# Helices against a mixed surface: a minibinder for a DUF2190 protein

The surface this binder covers on its target, a DUF2190 domain-containing protein, runs from an exposed tryptophan, across a largely nonpolar loop, to a helix bearing both aliphatic and charged side chains. The 88-residue minibinder meets it with its second and third helices.

Target: MAVGDIKGEEAIVQVLTAGAAVAKGDVVHLESDGKWDPVVATDKGKFAVAIEAASGDAVEFRAVVWGRVEVTATAATIAAWQNVIAGSTGKIAKAVDMVALDAPASYAEAGVQTELDKIQDPRIFVGTVTEAFGSGATGTLWVGLVA

Starting binder: SNMRLVIIELKKQLKQAEKDLKDAEEEVAREKFSSAELDYKKDRIKKKKQLVMLLKIVIKALEANEENEKKAMRILRLTMRTISYLQQ

Folding the sequences together gives this model.
């Protein structure tokens, strides 16, 4: 069994409640109702990786909330030790490249905010991959670790 | 209140951030790394560059608004969490 396998002794496992069907190996995201759904792109906040399936809403399942676990990436290559974000269908995705800040047009709140907006919200990060992923491949994620 | 002391502290942080960036750039230039390690270290350098530039921007913005304490304080509060994040 590859996806959803714990890959290190450090893993912290908790019982979570699903808000939708969850496959083993899905990255899940905490929703406002306290339940966990497979991630979609744009999710941010709290993440975990299911280590067993849940058939649907209100079903309990075990998940890694911090530690190394096997997951699936979306269609992009990801270098080892890169921070990753939520992708579609319970997968991780390559983070968008960081952009350089520039001198703002004005040194007032609006100009400062424009440059701040170029810095990624740290809450988008699911964790850090510990190996390179090929496009659509499986590999080891350290969920909760943001470098 | 004492925005001048805040600016002095941020200038100290800027000097440290510039040193950290220089050290990181020299490490990448001097040492041999795998392709994956190099990509990781280059991403860390990009984050250090963002920190250096953000500190420069904030210092200039605070200096430009030093006589208007409310505006200067809003700029400081707007940026402090992001500065802290980039320092990690």
């Amino acid at each position: 069994m590859a996806v959803g396998d714990i890959k290190g002794e450090e893993a912290i496992v908790q019982v979570l409640t699903a808000g939708a069907a969850v496959a083993k190996g899905d990255v899940v995201h905490l929703e406002s109702d306290g339940k966990w759904d497979p991630v979609v792109a744009t999710d941010k906040g709290k993440f975990a990786v299911a280590i067993e399936a849940a058939s649907g809403d209100a079903v309990e399942f075990r998940a890694v909330v911090w530690g190394r676990v096997e997951v699936t990436a979306t269609a992009a290559t990801i270098a080892a030790w890169q921070n990753v974000i939520a992708g579609s269908t319970g997968k991780i995705a390559k983070a968008v490249d960081m952009v350089a800040l520039d001198a703002p047009a004005s040194y007032a709140e609006a100009g400062v905010q424009t440059e701040l907006d170029k810095i990624q919200d740290p809450r988008i990060f699911v964790g850090t991959v510990t190996e390179a992923f090929g496009s659509g491949a499986t590999g080891t994620l350290w969920v909760g670790l943001v470098a | 209140s004492n925005m001048r002391l805040v600016i002095i502290e941020l200038k100290k942080q800027l000097k440290q951030a510039e040193k950290d960036l220089k050290d990181a750039e020299e490490e990448v230039a001097r040492e041999k790394f795998s392709s994956a390690e190099l990509d990781y270290k280059k991403d860390r350098i990009k984050k250090k560059k963002q920190l250096v530039m953000l500190l420069k921007i904030v210092i200039k913005a605070l200096e430009a608004n030093e006589e208007n304490e409310k505006k200067a304080m809003r700029i400081l509060r707007l940026t402090m969490r992001t500065i802290s994040y980039l320092q990690q």

All structures and outcomes described here are computed, not measured. Each design mutates the incumbent, the best binder so far, and is compared with it.

## Design 1

Set against the incumbent, Met53Val + Ala61Ile + Asn65Tyr is predicted to bind far more weakly. No reliable complex emerges. In the starting binder, Met53 lies along target residues Leu101 to Ala103, Ala61 touches target Tyr107, and Asn65 hydrogen-bonds to that tyrosine's backbone. Lost reach, crowding or a broken bond could each be responsible.

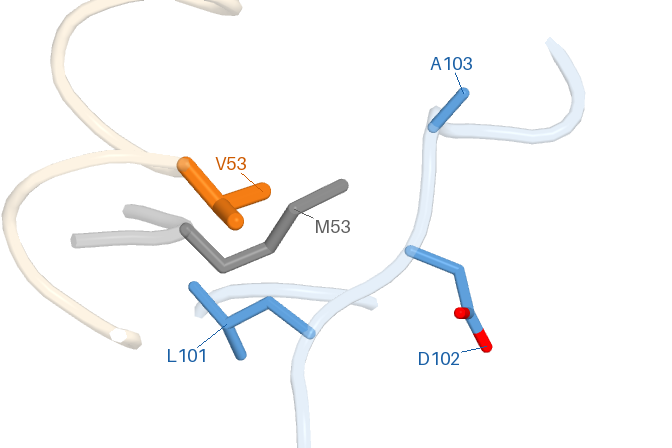
Met53Val beside target Leu101, Asp102 and Ala103, with the old side chain gray, the new one orange and target residues blue. Only one of the repeated predictions is pictured each time, with dashes for its possible hydrogen bonds; the text goes by what most predictions agree on, which may be fewer bonds.

## Design 2

It would seem that Ala36Leu + Tyr40Phe + Gln50Lys lowers predicted affinity. The binder's Leu36 reaches target Trp81, but Phe40 loses that ring. Lys50 keeps the hydrogen bond to the target's Val99 backbone and adds contact with its Met98 and Leu101. Elsewhere, binder Asp43 and Arg74 lose packing, which may help offset the gains.

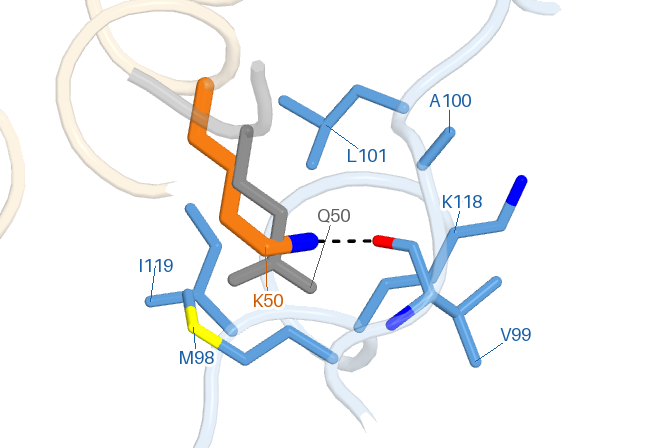
Gln50Lys near target Met98, Val99 and Leu101.

## Design 3

The Lys46Asn + Lys47Met + Leu78Ala form grips the target much less tightly in the model. Binder position 46 releases target Met98, and Met47 finds no lasting partner. Ala78 only grazes target Leu116, where leucine covered both it and Gln113. Shortening side chains on both helices plausibly strips away useful packing.

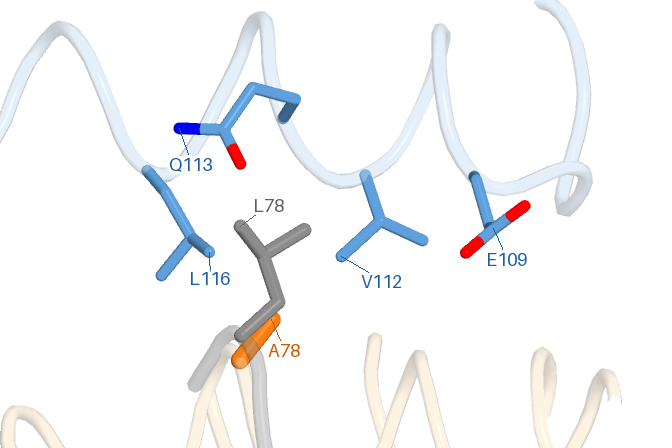
Leu78Ala facing target Gln113 and Leu116.

## Design 4

If tested, Arg44Met + Lys60Arg + Ala64His is expected to come out level with the incumbent. The binder's Arg60 retains target Tyr107 and His64 joins it, but Ile57 loses the same ring, so contact seems merely redistributed. Met44, like the arginine before it, only brushes target Ala147.

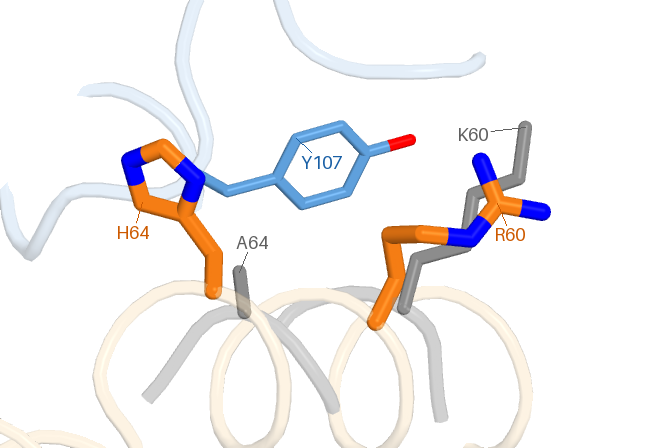
Lys60Arg and Ala64His around target Tyr107.

## Design 5

Compared with the incumbent, Ala36Gly + Lys46Tyr + Tyr85Glu shows a large predicted loss of affinity. Binder Tyr46 trades target Met98 for Val96 and Val99, hydrogen-bonding to the latter's backbone as binder Gln50 shifts to target Leu101. Neither Gly36 nor Glu85 holds the target. Removing the binder's aromatic cover from target Ile119 and Pro122 is one likely cost.

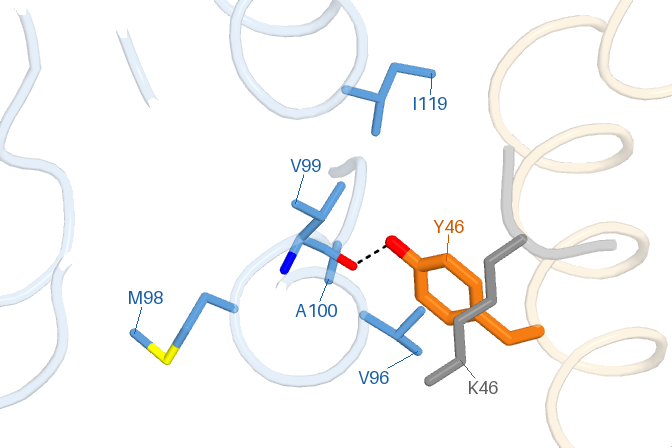
Lys46Tyr near target Val96, Met98 and Val99.

## Design 6

Leu54Phe is indistinguishable from the incumbent in computed binding. The ring keeps leucine's contacts with target Leu101 and Leu116 and extends to Ile119. This nonpolar patch apparently accepts extra bulk without rewarding it.

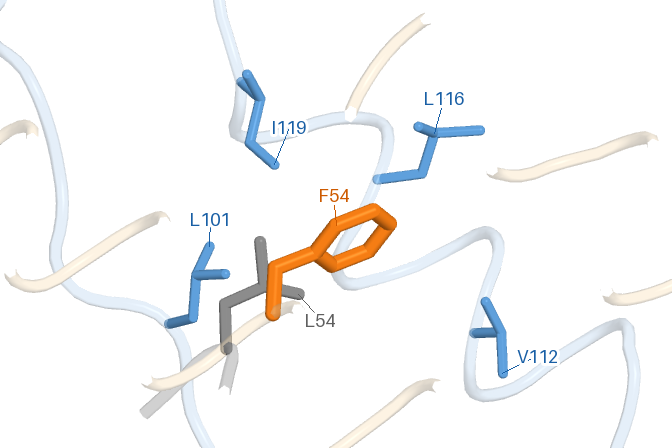
Leu54Phe among target Leu101, Leu116 and Ile119.

## Design 7

Thr79Trp appears to leave predicted affinity lower. The indole retains target Leu116 and adds Val112, but the binder loses Asn65's hydrogen bond, Arg74's packing against target Glu109 and Leu78's against target Gln113. So large a ring may nudge its neighbours out of place.

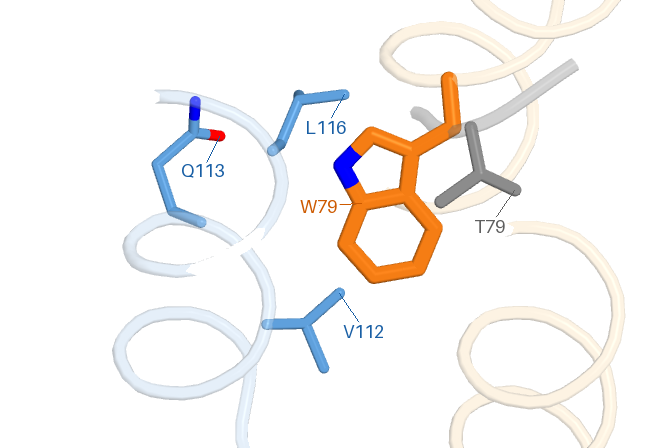
Thr79Trp against target Val112 and Leu116.

## Design 8

The Ile57Glu form has a far weaker modelled grip. Isoleucine sits among target Leu101, Pro104, Tyr107 and Glu115; with glutamate, no dependable binding arrangement is found. Burying a carboxylate in mostly nonpolar surroundings, beside another acid, is probably too costly.

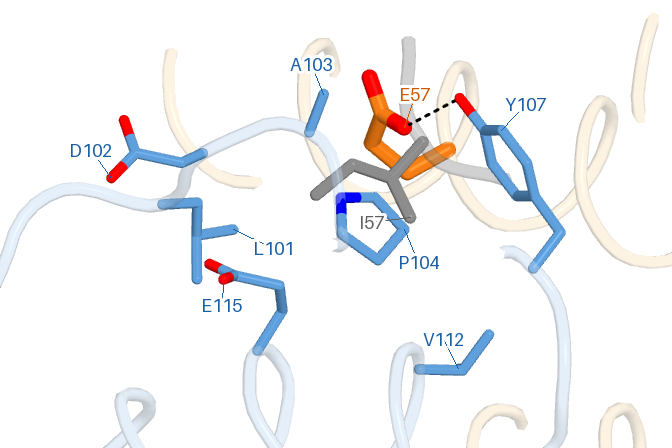
Ile57Glu amid target Leu101, Pro104, Tyr107 and Glu115.

## Design 9

Tyr40Arg + Gln50Glu + Ala61Glu is expected to fall far behind the incumbent. Again the model cannot place the binder with confidence. Charges replace neutral groups that met target Trp81, the Val99 backbone and Tyr107. Glutamate, unlike glutamine, cannot donate a side-chain hydrogen bond, though no single mutation can be blamed.

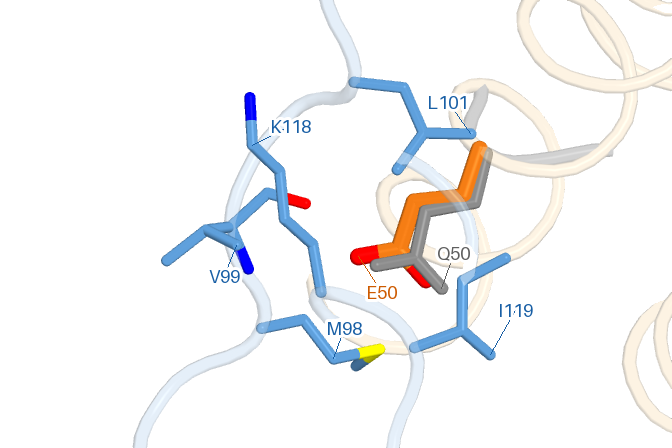
Gln50Glu near target Met98, Val99 and Leu101, with the variant laid onto the earlier design's pose.

## Design 10

Ile57Thr + Thr79Phe + Leu86Met shows no appreciable change in predicted affinity. Binder Thr57 touches only target Pro104 and Val112, Phe79 skims target Leu116, and Met86 retains target Ile119. Binder Lys47 gains packing against target Met98 and a hydrogen bond to the target's Ala147 backbone, perhaps compensating for the thinner contacts.

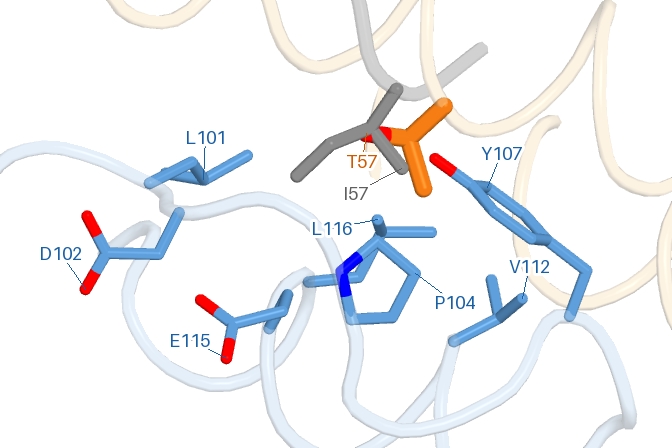
Ile57Thr near target Pro104, Tyr107 and Val112.

## Design 11

Set against the incumbent, Leu54Ile is predicted to bind equally well. The isomer keeps target Leu101 and Leu116, suggesting that hydrophobic character matters more here than exact shape.

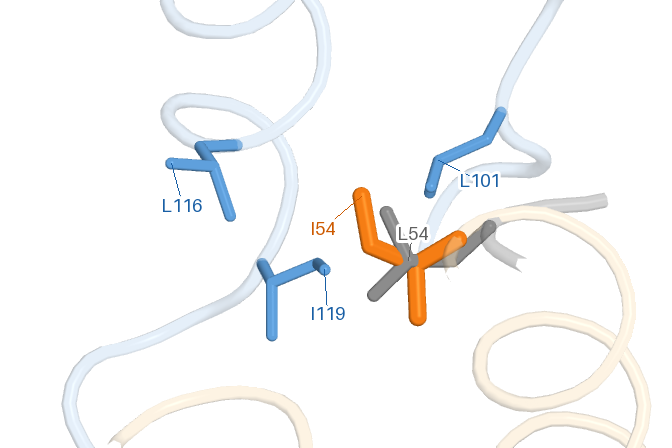
Leu54Ile beside target Leu101, Leu116 and Ile119.

## Design 12

It would seem that Ala61Glu reduces computed affinity. Glutamate keeps target Tyr107 and reaches Ala108, but binder Asn65 loses its backbone hydrogen bond and binder Leu78 leaves target Gln113. Alanine's small size may be what lets the helix sit close.

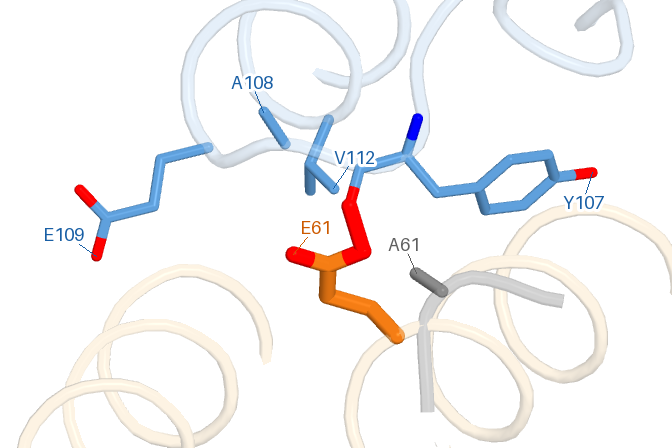
Ala61Glu near target Tyr107, Ala108 and Glu109.

## Design 13

The Asp43Glu + Lys46Arg + Ala61Asp form holds the target less tightly in the model. Binder Glu43 makes only glancing contact, while Arg46 keeps target Met98. Asp61 still touches target Tyr107, but the binder's Asn65 and Leu78 suffer the same losses as in design 12, again casting suspicion on position 61.

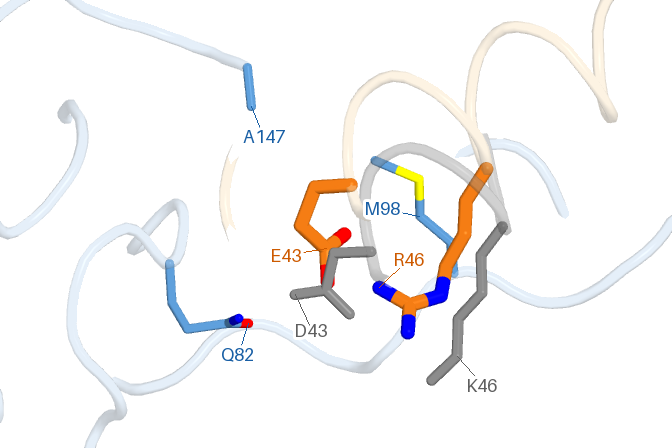
Asp43Glu and Lys46Arg near target Gln82, Met98 and Ala147.

## Design 14

If tested, Asp43Met is expected to finish ahead of the incumbent. Methionine retains target Met98 and adds Ala147. A flexible, uncharged chain probably suits these nonpolar partners better than a carboxylate, which must shed water to approach them. This design becomes the incumbent.

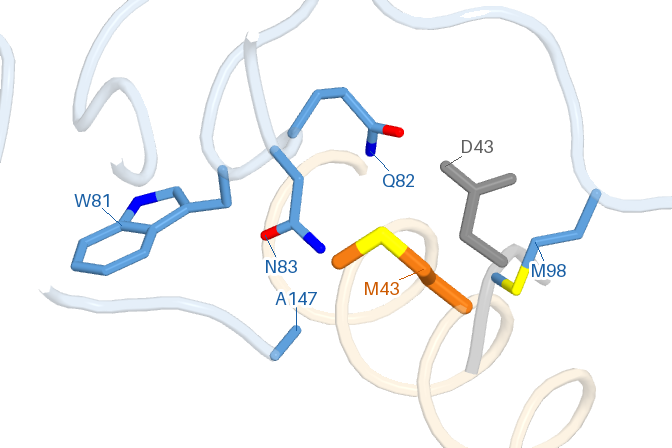
Asp43Met near target Gln82, Asn83, Met98 and Ala147.

## Design 15

Added to the new incumbent, Ala36Asp + Glu37Asp + Asp39Glu brings a predicted gain in affinity. Binder residue 36, in the loop before helix 2, exchanges packing against target Trp81 for a hydrogen bond to it, made through its own backbone. Asp37 and Glu39 merely brush that tryptophan, while binder Tyr40 gains packing and a backbone hydrogen bond at target Val146. The benefit may lie in reseating this end of the helix. All three mutations are carried forward, their contributions unseparated.

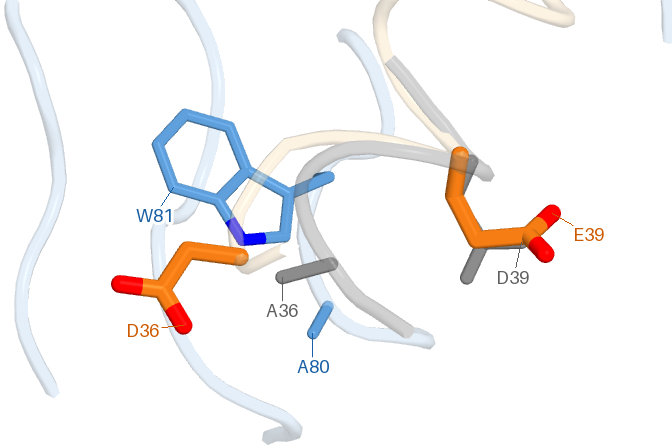
Ala36Asp and Asp39Glu by target Ala80 and Trp81, with the old binder laid onto the new pose.

## Design 16

Against this incumbent, Arg44Leu + Lys47Glu + Leu54Phe is far inferior in computed binding. Binder Leu44 gives up target Ala147, Glu47 meets target Met98 as Met43 loses it, and Phe54 trades target Leu101 for Ile119. Binder Gln50 also forfeits its hydrogen bond. Leu54Phe alone was neutral earlier, so the other mutations, or the combination, are likelier causes.

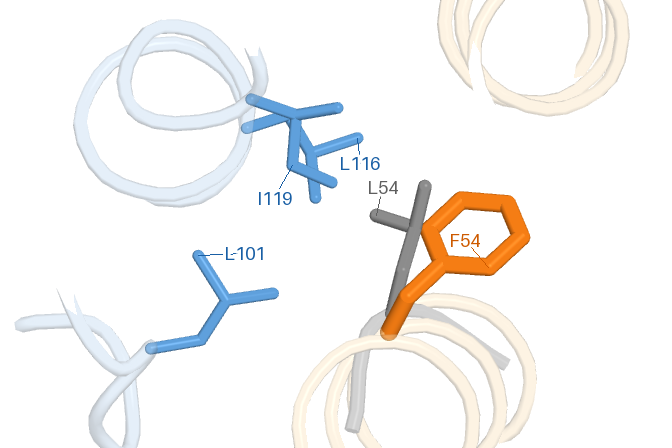
Leu54Phe with target Leu101, Leu116 and Ile119.

## Design 17

Ile57Val appears to leave predicted affinity where it was. Valine keeps target Pro104 and Tyr107 but lets go of Leu101 and Glu115. Taken with the threonine and glutamate designs, this suggests that the site tolerates a smaller side chain more readily than a negative charge.

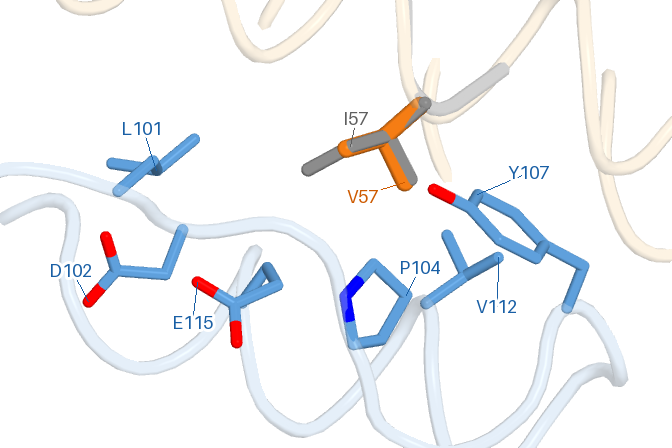
Ile57Val near target Leu101, Pro104, Tyr107 and Glu115.

## Design 18

The Met53Arg + Lys60Phe + Leu78Asp form has a looser modelled grip. Binder Arg53 keeps target Leu101 but loses Asp102 and Ala103, and Phe60 stays against target Tyr107. Asp78 scarcely reaches target Gln113 and Leu116, echoing alanine there. Binder Tyr40 and Met43 also lose contacts, so the damage is hard to localize.

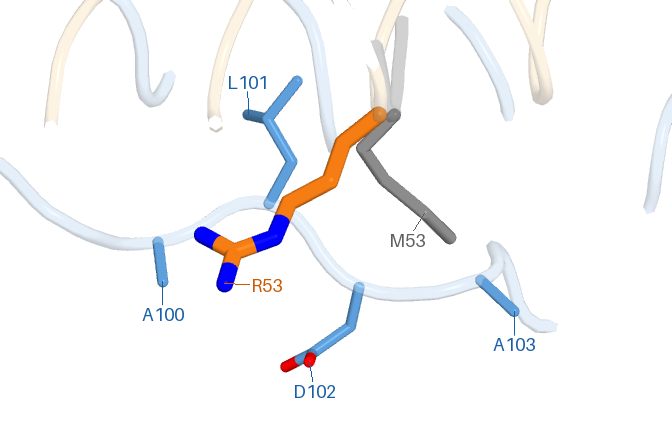
Met53Arg beside target Leu101, Asp102 and Ala103.

## What the target asks of a binder

The best design overall is design 15, carrying Ala36Asp + Glu37Asp + Asp39Glu + Asp43Met, and it is predicted to bind far better than the starting binder.

Final binder: SNMRLVIIELKKQLKQAEKDLKDAEEEVAREKFSSDDLEYKKMRIKKKKQLVMLLKIVIKALEANEENEKKAMRILRLTMRTISYLQQ

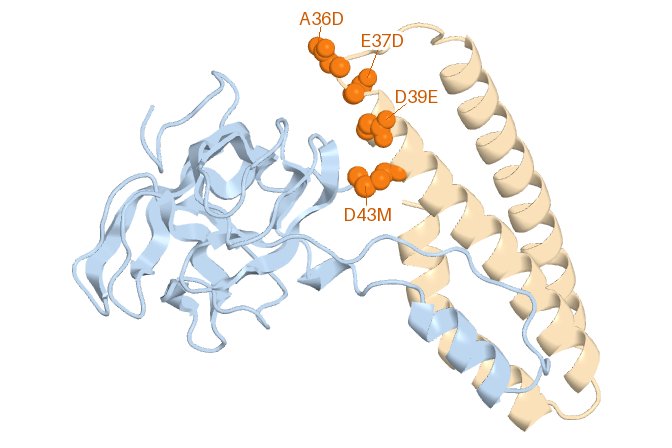
The final complex, with the target pale blue, the binder pale orange and side chains that differ from the start as orange spheres.

Around target Trp81, Met98 and the C-terminus, the predictions favor methionine at binder position 43 and the Asp36, Asp37, Glu39 set, with Tyr40 supplying a ring and a hydrogen bond.

In the centre, they favor a hydrophobic binder residue at 54 (leucine, isoleucine or phenylalanine) and an uncharged one at 57, such as isoleucine or valine. Beside target Tyr107, they favor a small binder Ala61, with Asn65 bonded to the target backbone.

The binder's Gln50, Met53, Leu78 and Tyr85 also carry the interface, the last two covering the target's Leu116 and Ile119. They seem worth keeping, although they were changed only in combinations. Binder Arg74, never mutated, forms a salt bridge with target Glu109.

The predictions disfavor acids at binder positions 57 and 61, tryptophan at 79, and added contacts that come at the expense of established packing and backbone hydrogen bonds.